Q: The target is flagellar protein FliT from Thermotogales: MLNFKRKLSKVLDLTKELYEILNHMLDSDLTDEEHLKRFDEVLTLRGKILKELKDSKNVPRNLDNMRIEIENYERRIVERLRLMKEKMLKELETNSQTLEILKKYSKVFRVSDDRLKTKFDKEA

The starting antibody Fv, numbered sequentially along each chain, is: VH: EVQLVESGGGLVQPGGSLRLSCAASGYSIDDNYMNWVRQAPGKGLEWVGMIDPSFGIIRYNQKFKDRFTISVDKSKNTLYLQMNSLRAEDTAVYYCARNKDGAEISGFGYWGQGTLVTVSS VL: DIQMTQSPSSLSASVGDRVTITCRASKTIYSFLAWYQQKPGKAPKLLIYSASNLQSGVPSRFSGSGSGTDFTLTISSLQPEDFATYYCQQRSYTPPTFGQGTKVEIK

Computed backbone of the complex, before any changes:
């Protein structure tokens, strides 16, 4: 059974790992399903340990530096997640615009397939 | 002063079984990922698998999944590798290793000195 | 599995030489790469983690660089105690695979 300090140290290590995975995906502009899954698994484990710490009544002294370090990483993670979300939404918008252009060219070529006669739809 | 000491190696015939031990001191074995790594004579390093005892995470190199089992005895602060259906190609020095810290992506910061397993007719 | 290819397989160099060892991954491993030193009859020792971070207690003549698929370990001024085999290991994917090793011999 881990004591409070060791659990908090594990939370710090897991928080650093979340930041490293996220930061590398954003900085390299490479997103990979296995690293997203690893991020989710680390986040889930971290959440479990935080729940155990929340239920603990006796908080040891002299852990403020570790708590502050965790909080600093958490702020950085939240900002990086915001940037990732914005990037993903921009990519979706660009793809929708590309699809609209392709629908316009389909009309110009007068394709006889009824599925290709779909009217221009701004939601697409 | 983290220390890891492997034991249980020796000579075994093909098809046999052997259990390796890794006694940990200077920390609780619950605190970090523990790994088994092997090295055939004159060859490179090969990861066998790992365990996080506190959270029940076990991962194996698929090459070994059906024959090797990783476990811990928390009361003895000891990691185990149970090897079954041994083959000549399993001849190697077997190391236990602990991750540098509590992250899965960390390198192996602490190593035992290894125990030799020889599988020979 | 991610194949890690080291170059060269072996080298000889004089004390004081700059030594460079390379490691190539079969696909991007971002910066999740470790370097180990292993002397004959001894366990490996962690030198570098996360591609470029020096492990505590490792001399500053060791450095790591690279990201993606191509990585380098550099010994800026080779010392007699650096006779060893060096391994890279990727930590991005399970199983965390090692390179085949580079043996460094001192002339």
């Amino acid at each position: 059974m881990l004591n409070f300090k060791r659990k908090l140290s594990k939370v710090l290590d897991l928080t650093k790992e979340l930041y490293e995975i996220l930061n590398h995906m954003l900085d390299s502009d490479l997103t990979d399903e296995e690293h997203l899954k690893r991020f989710d698994e680390v986040l889930t484990l971290r959440g479990k340990i935080l729940k155990e710490l929340k239920d603990s009544k006796n908080v040891p002294r002299n852990l403020d530096n570790m708590r502050i370090e965790i909080e600093n990483y958490e702020r950085r993670i939240v900002e990086r997640l915001r940037l990732m979300k914005e990037k993903m939404l921009k990519e979706l918008e660009t793809n929708s615009q590309t699809l609209e252009i392709l629908k316009k060219y389909s009309k110009v070529f007068r394709v006889s397939d009824d599925r290709l006669k779909t009217k221009f739809d701004k939601e697409a | 002063e983290v220390q890891l000491v492997e034991s249980g190696g020796g000579l075994v015939q093909p098809g046999g079984s052997l259990r390796l031990s890794c006694a940990a001191s200077g920390y609780s074995i619950d605190d970090n990922y523990m790994n088994w790594v092997r090295q055939a004579p004159g060859k490179g390093l090969e990861w066998v698998g790992m365990i996080d005892p506190s959270f029940g995470i076990i991962r194996y190199n698929q090459k070994f999944k059906d024959r090797f089992t990783i476990s811990v005895d928390k009361s003895k602060n000891t990691l185990y590798l149970q090897m079954n259906s041994l083959r000549a190609e399993d001849t190697a020095v077997y190391y236990c290793a602990r991750n540098k810290d509590g992250a899965e992506i960390s390198g192996f910061g602490y190593w035992g000195q290894g125990t030799l397993v020889t599988v020979s007719s | 599995d991610i194949q890690m290819t080291q170059s060269p397989s072996s080298l000889s160099a004089s004390v004081g030489d700059r030594v460079t060892i390379t490691c190539r991954a079969s696909k991007t491993i971002y910066s999740f790469l470790a370097w180990y030193q292993q002397k004959p009859g001894k366990a490996p020792k962690l030198l570098i983690y996360s591609a470029s971070n020096l492990q505590s207690g490792v001399p500053s003549r060791f450095s790591g660089s690279g990201s993606g698929t191509d990585f380098t370990l550099t010994i800026s001024s080779l010392q007699p105690e650096d006779f060893a085999t060096y391994y890279c290991q990727q930590r991005s994917y399970t199983p965390p695979t090692f390179g085949q090793g580079t043996k460094v011999e001192i002339k």

A: All structures and binding effects here are predictions rather than measurements, and they may be mistaken.

Q: The first candidate pairs heavy E104S in CDR-H3 with light F32W in CDR-L1. Heavy E104 has a backbone hydrogen bond to target E17, and light F32 rests on target E20, I21 and H24. How should it rank against the parent sequence?

A: Below it in predicted binding, so neither substitution is kept. The serine adds a hydrogen bond to target E17, and the tryptophan bonds to target E20 and reaches H35. However, heavy I105 loses its contact with target E20, which may offset those gains.

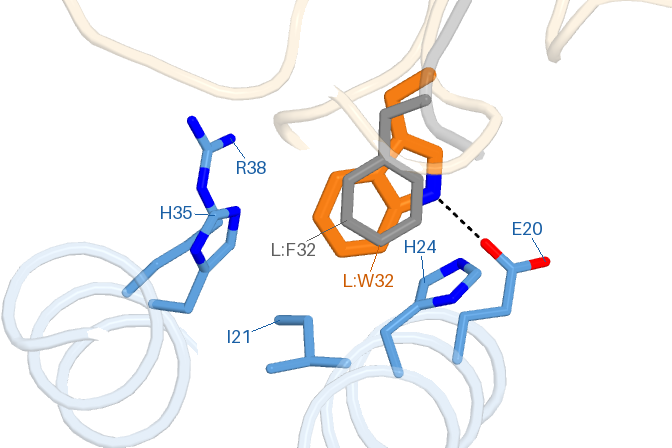
Light F32W near target E20, I21, H24 and H35, with the old side chain gray, the new one orange and target residues blue. In every panel, a dashed line is a polar contact in that particular model; the description keeps to bonds found in a majority of the models.

Q: Heavy Y33 in CDR-H1 only grazes target K10 and L45, while light F32 lies on target E20, I21 and H24. Do heavy Y33E and light F32Y make the binder stickier?

A: No, it is predicted to be far less sticky, with no reliable pose. Placing a charge near the hydrophobic target L45 could be costly, but the two substitutions cannot be separated.

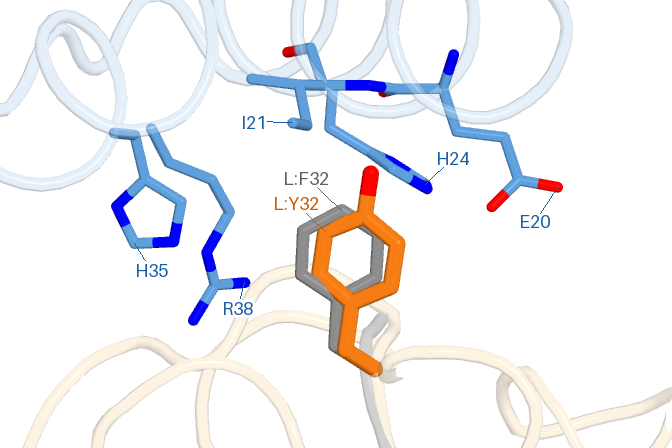
Light F32Y overlaid on the earlier pose, near target E20, I21 and H24.

Q: Heavy F55 in CDR-H2 lies against target L45, K48 and I49. Does heavy F55V compromise binding?

A: Yes, severely, according to the prediction, and the binder cannot be placed with confidence. Valine is still hydrophobic but probably too short to cover the helical patch that the ring spans.

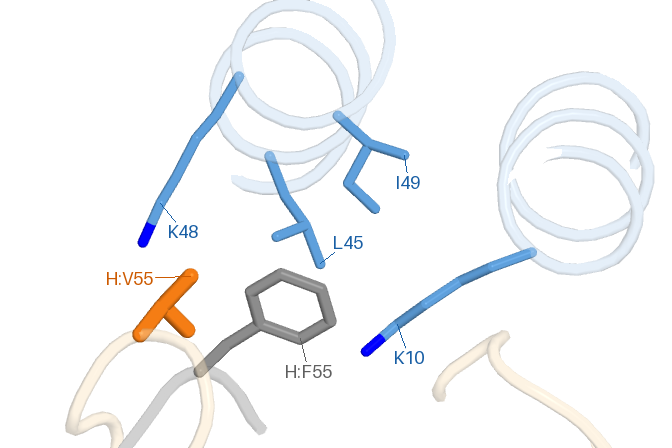
Heavy F55V with target L45, K48 and I49.

Q: Light Y30 in CDR-L1 contacts target H24, S28 and H35. Where does light Y30E rank?

A: Far below the parent sequence in computed binding, with no dependable pose. Glutamate removes an aromatic surface and brings negative charge toward a stretch containing target E20, D27 and D32. Both effects probably hurt.

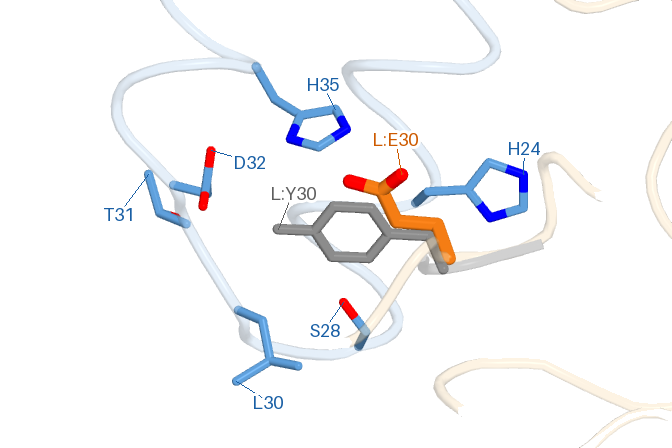
Light Y30E overlaid on the earlier pose, near target H24, S28, D32 and H35.

Q: Heavy G102 in CDR-H3 makes backbone hydrogen bonds to target K10 and D13, and light R91 in CDR-L3 makes one to target R38. Is a candidate with heavy G102Y and light R91L stickier?

A: Yes, it is predicted to be stickier, and it becomes the parent sequence. The tyrosine lies against target K10, D13 and L14 and keeps the backbone bond to D13, while the leucine keeps the one to target R38. Target K10 trades its salt bridge with heavy D52 for hydrogen bonds with heavy D30 and S54, and heavy I57 meets target L45. The ring may fill space that glycine leaves empty, and losing a positive charge near target R38 may also help.

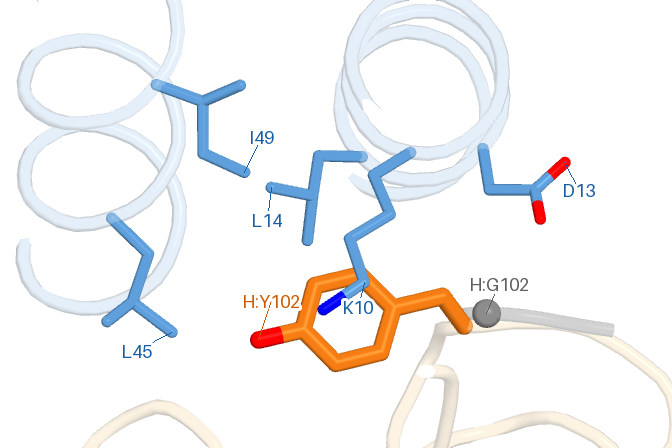
Heavy G102Y with target K10, D13 and L14.

Q: Heavy D31 in CDR-H1 and heavy R59 in CDR-H2 form salt bridges with target R6 and E41, respectively. Heavy S54 hydrogen-bonds to target K10, and light S92 has backbone bonds to target H35 and R38. Do heavy D31F, S54G and R59N with light S92K compromise binding?

A: Yes, the expected loss is large, and no trustworthy pose emerges. Removing two salt bridges and a hydrogen bond while adding lysine near target R38 is a plausible cause, though no single substitution can be blamed.

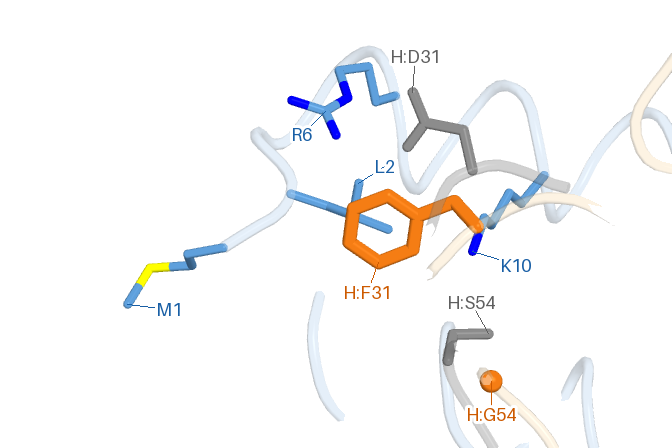
Heavy D31F and S54G overlaid on the earlier pose, near target L2, R6 and K10.

Q: Another candidate combines heavy D52E, A103S and E104S with light F32W. Heavy D52 in CDR-H2 now lacks a stable contact, heavy A103 and E104 meet target E17, and heavy E104 also sits near the like-charged target E41. Light F32 faces the target helix around I21. How does it rank?

A: Above the parent sequence in predicted binding, so all four carry forward. Heavy E52 and S103 just brush target K10 and E17, respectively. Heavy S104 adds a hydrogen bond to target E17, and light W32 covers target E20, I21, H24 and H35, although heavy S54 and I57 lose their recent gains. Relief of repulsion from target E41 may help. Yet heavy E104S with light F32W ranks lower on the starting sequence, so the surrounding substitutions evidently matter.

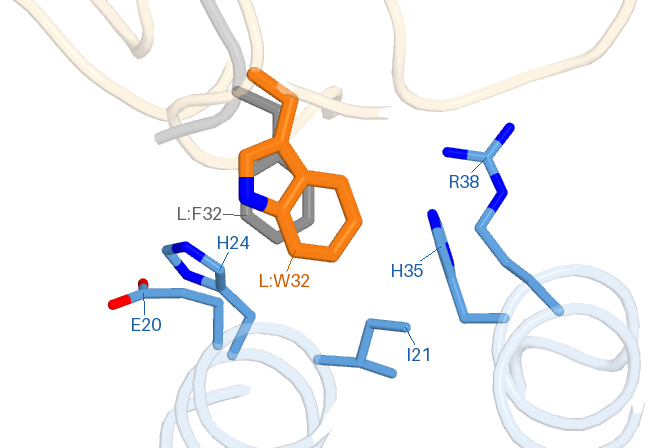
Light F32W with target E20, I21, H24 and H35.

Q: Heavy S54 in CDR-H2 now hardly reaches target K10, and heavy D101 in CDR-H3 sits near the like-charged target D13. Do heavy S54Y and D101S make the binder stickier?

A: No, it is modelled as about equally sticky, and the parent sequence stays. The tyrosine touches and hydrogen-bonds to target E52, and the serine removes the charge beside target D13. The contacts do not explain why no gain follows.

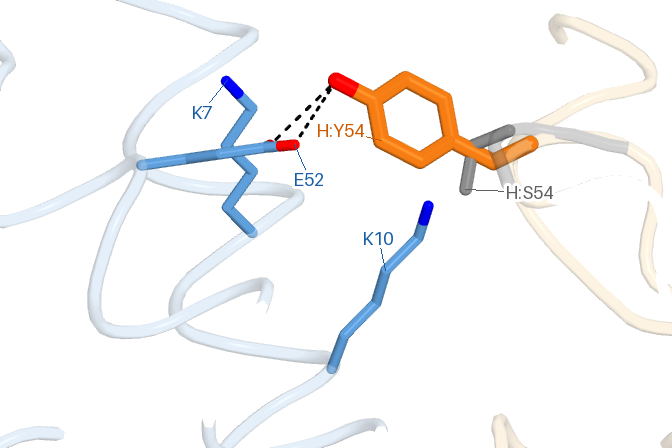
Heavy S54Y with target K7, K10 and E52.

Q: Heavy Y102 now touches target K10, D13, L14, L45 and I49. Light Y93 in CDR-L3 rests on target D32, E34 and H35, hydrogen-bonding to D32. Do heavy Y102I and light Y93R compromise binding?

A: Yes, predicted binding falls sharply. The isoleucine keeps target K10, L14 and L45 but loses D13 and I49. The arginine forms salt bridges with target D32 and E34, and heavy R59 gains one with E34 too. The new charge pairs apparently cannot make up for the lost aromatic packing.

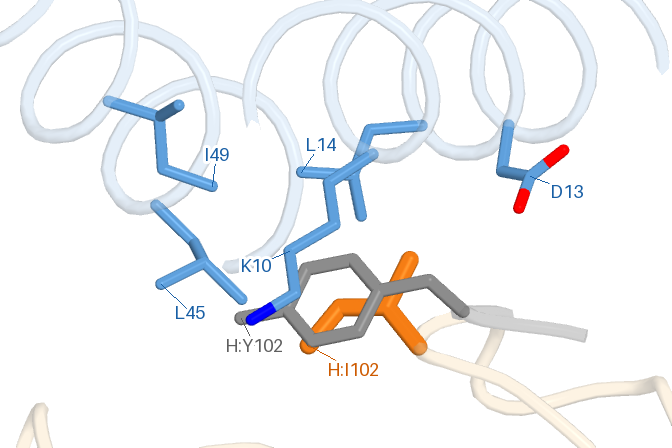
Heavy Y102I with target K10, D13, L14, L45 and I49.

Q: Light Y30 currently leans on target H24 and H35. How should light Y30R be ranked?

A: Level with the parent sequence in the predictions, so tyrosine stays. Arginine lies along target N23 and H24 and forms salt bridges with target E20 and D27. Its charge seems to compensate for the missing ring, consistent with glutamate faring poorly in this acidic neighborhood.

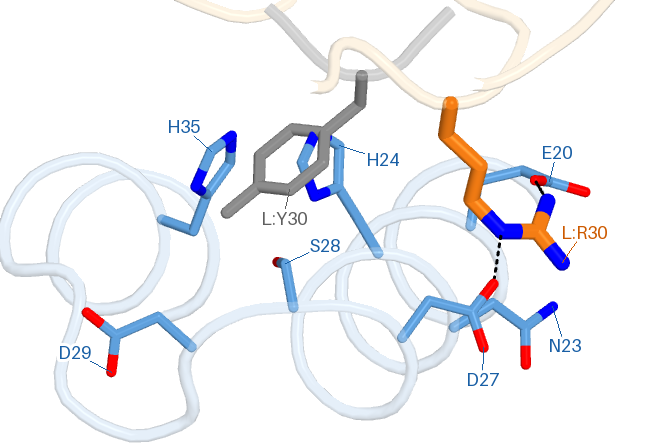
Light Y30R with target E20, N23, H24 and D27.

Q: Heavy D30 in CDR-H1 has a backbone bond to target K10, and heavy F55 covers target L45, K48, I49 and E52. Heavy S104 bonds to target E17, and light Y30 touches target H24 and H35. Do heavy D30R, F55T and S104K with light Y30L make the binder stickier?

A: No, it is computed to be much less sticky, and the pose shifts. Heavy R30 and T55 find no lasting partner, heavy K104 moves onto target R38, and light L30 retains both histidines. Heavy D31 gains a salt bridge to target K10, but heavy R59, light W32 and light L91 lose their links to target E41, H24 and R38, respectively. Given heavy F55V, losing that ring is a likely contributor.

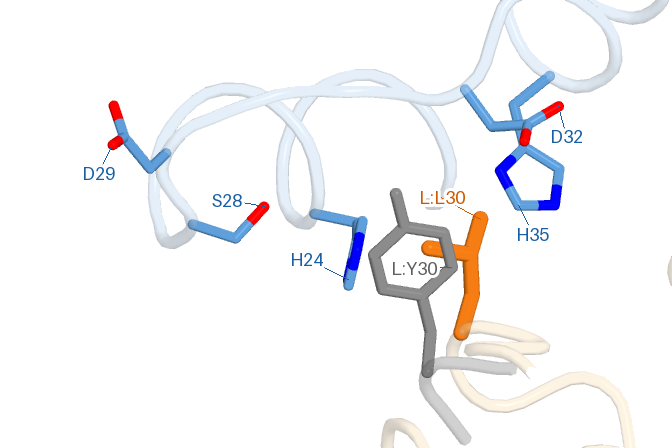
Light Y30L with target H24, S28 and H35.

Q: Heavy Y102 spans the target patch around L14 and L45, and light Y30 contacts target H24 and H35. Do heavy Y102R and light Y30D compromise binding?

A: Yes, greatly, in the prediction. The arginine makes only a hydrogen bond to target S9. The aspartate touches and bonds to target H24 and S28, light T28 reaches target L30, and heavy D101 is no longer close to target D13. Abandoning the hydrophobic patch and adding an acid to an acidic region probably outweigh those gains.

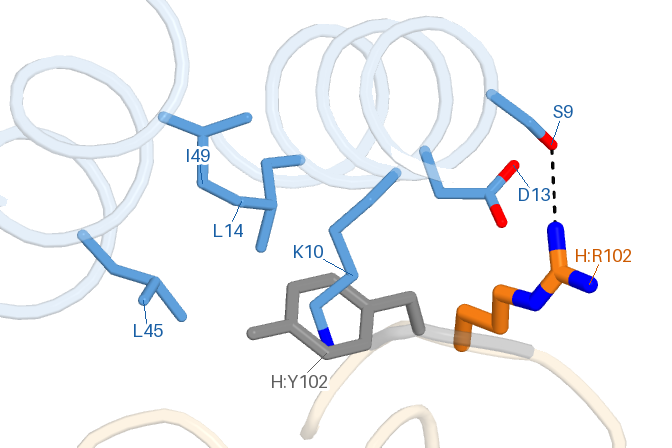
Heavy Y102R with target S9, K10, D13 and L14.

Q: Light L91 in CDR-L3 has a backbone hydrogen bond to target R38. Where does light L91S rank?

A: About level in expected binding, so the parent sequence keeps leucine. Serine makes the same bond, which suggests that this contact depends little on the side chain.

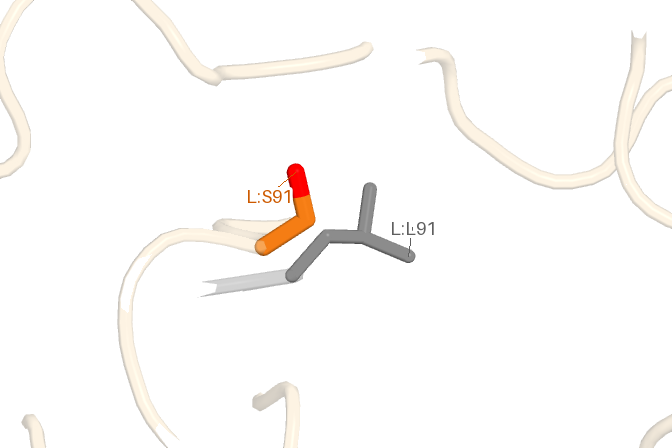
Light L91S, with no target residue near enough to draw.

Q: In CDR-H2, heavy S54 skims target K10, and heavy F55 covers target L45, K48, I49 and E52. Do heavy S54R and F55K make the binder stickier?

A: No, the prediction is far less sticky, with no settled pose. The candidate gives up the ring and puts two positive charges near target K10 and K48, probably adding repulsion to poorer packing.

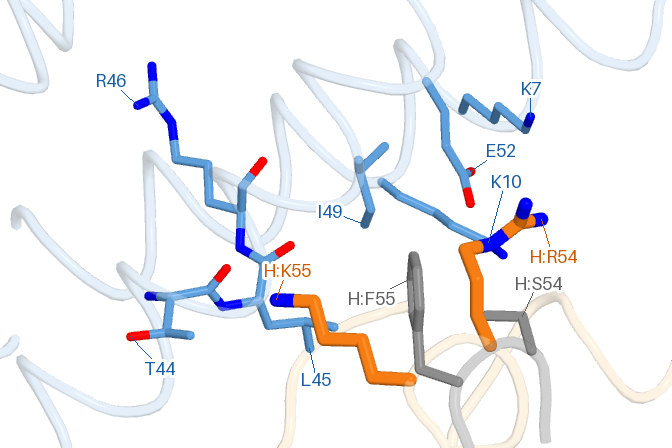
Heavy F55K and S54R overlaid on the earlier pose, near target K10, L45, I49 and E52.

Q: Heavy Y33 in CDR-H1 lightly brushes target L14 and L45, and heavy D101 remains near target D13. Do heavy Y33W and D101E compromise binding?

A: No, predicted binding roughly matches the parent sequence, which is retained. Tryptophan only grazes target L45, and glutamate keeps the negative charge beside target D13, so the interface chemistry seems little changed.

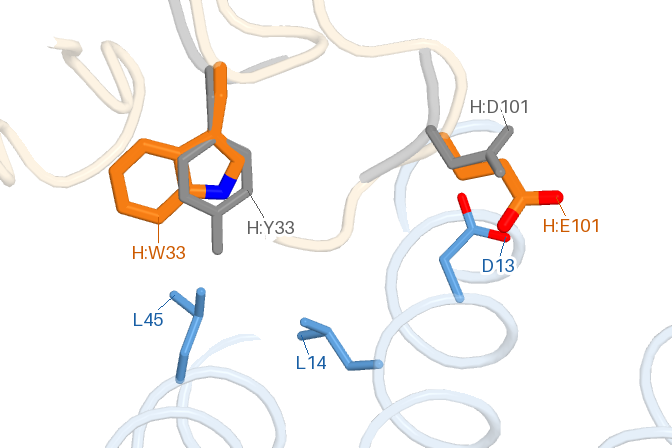
Heavy D101E and Y33W with target D13, L14 and L45.

Q: Heavy D31 forms a salt bridge with target R6, and light Y30 rests on target H24 and H35. How does heavy D31E with light Y30D rank?

A: Far below the parent sequence in modelled binding, and the pose is too uncertain to give contacts. Heavy D31E preserves charge, so light Y30D is the likelier cause, echoing light Y30E, though this candidate does not isolate it.

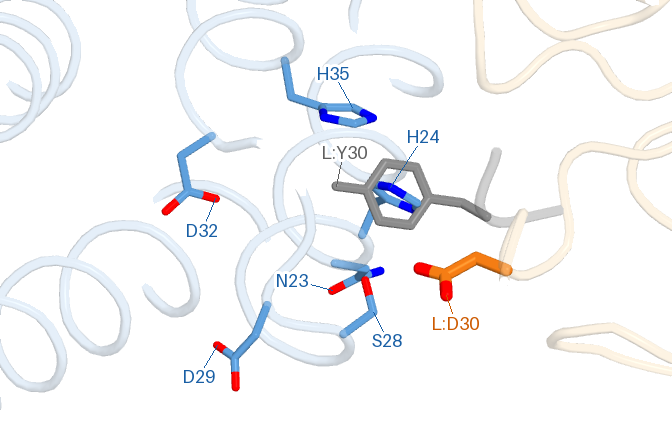
Light Y30D with target H24, D29, D32 and H35.

Q: Light P96 in CDR-L3 has no consistent contact with the target. Does light P96F make the binder stickier?

A: Yes, it is predicted to be stickier, and the substitution is kept. Phenylalanine settles against target R38, probably supplying a surface that proline cannot. Heavy S104 also bonds to target R38, and heavy S54 gains a backbone bond to target K48 as heavy F55 leaves that residue. Heavy R59 comes near the like-charged target K37.

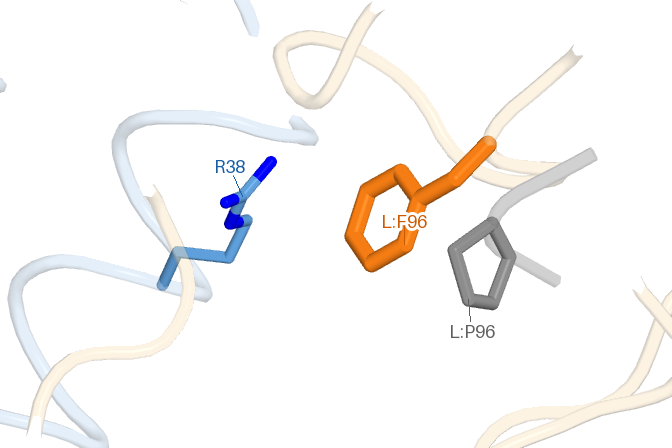
Light P96F with target R38.

Q: Which design is best overall?

A: The light P96F candidate, which is predicted to bind far better than the start. It carries heavy D52E, G102Y, A103S and E104S with light F32W, R91L and P96F, and its interface is modelled with confidence.

Its sequence is: VH: EVQLVESGGGLVQPGGSLRLSCAASGYSIDDNYMNWVRQAPGKGLEWVGMIEPSFGIIRYNQKFKDRFTISVDKSKNTLYLQMNSLRAEDTAVYYCARNKDYSSISGFGYWGQGTLVTVSS VL: DIQMTQSPSSLSASVGDRVTITCRASKTIYSWLAWYQQKPGKAPKLLIYSASNLQSGVPSRFSGSGSGTDFTLTISSLQPEDFATYYCQQLSYTPFTFGQGTKVEIK

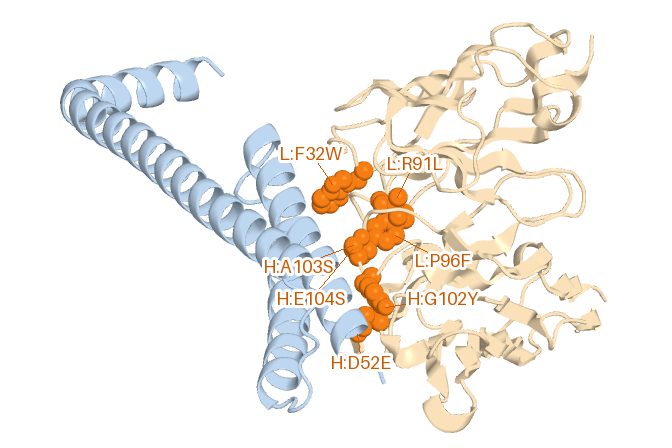
The whole final complex, with the target pale blue, the binder pale orange and side chains that differ from the start as orange spheres.

Q: What does this target want from a binder?

A: The predictions favor aromatic side chains laid against its helices. In the final model, heavy F55 meets target T44, heavy Y102 lies around target K10 and D13, and light F96 rests on target R38. Light Y30 and W32 share target H24, while light Y93 covers target D32, E34 and H35. Single substitutions support heavy F55, light F96 and light Y30, where arginine does about as well. The other rings are judged only in combinations.

Around them, the favored design pairs heavy E52 with target K10 and heavy R59 with target E41, while the small, polar heavy S104 bonds to target E17 and R38. Light 91 accepts leucine or serine. The predictions argue against small or positive side chains at heavy 55, acids at light 30, and stripping several rings or salt bridges at once.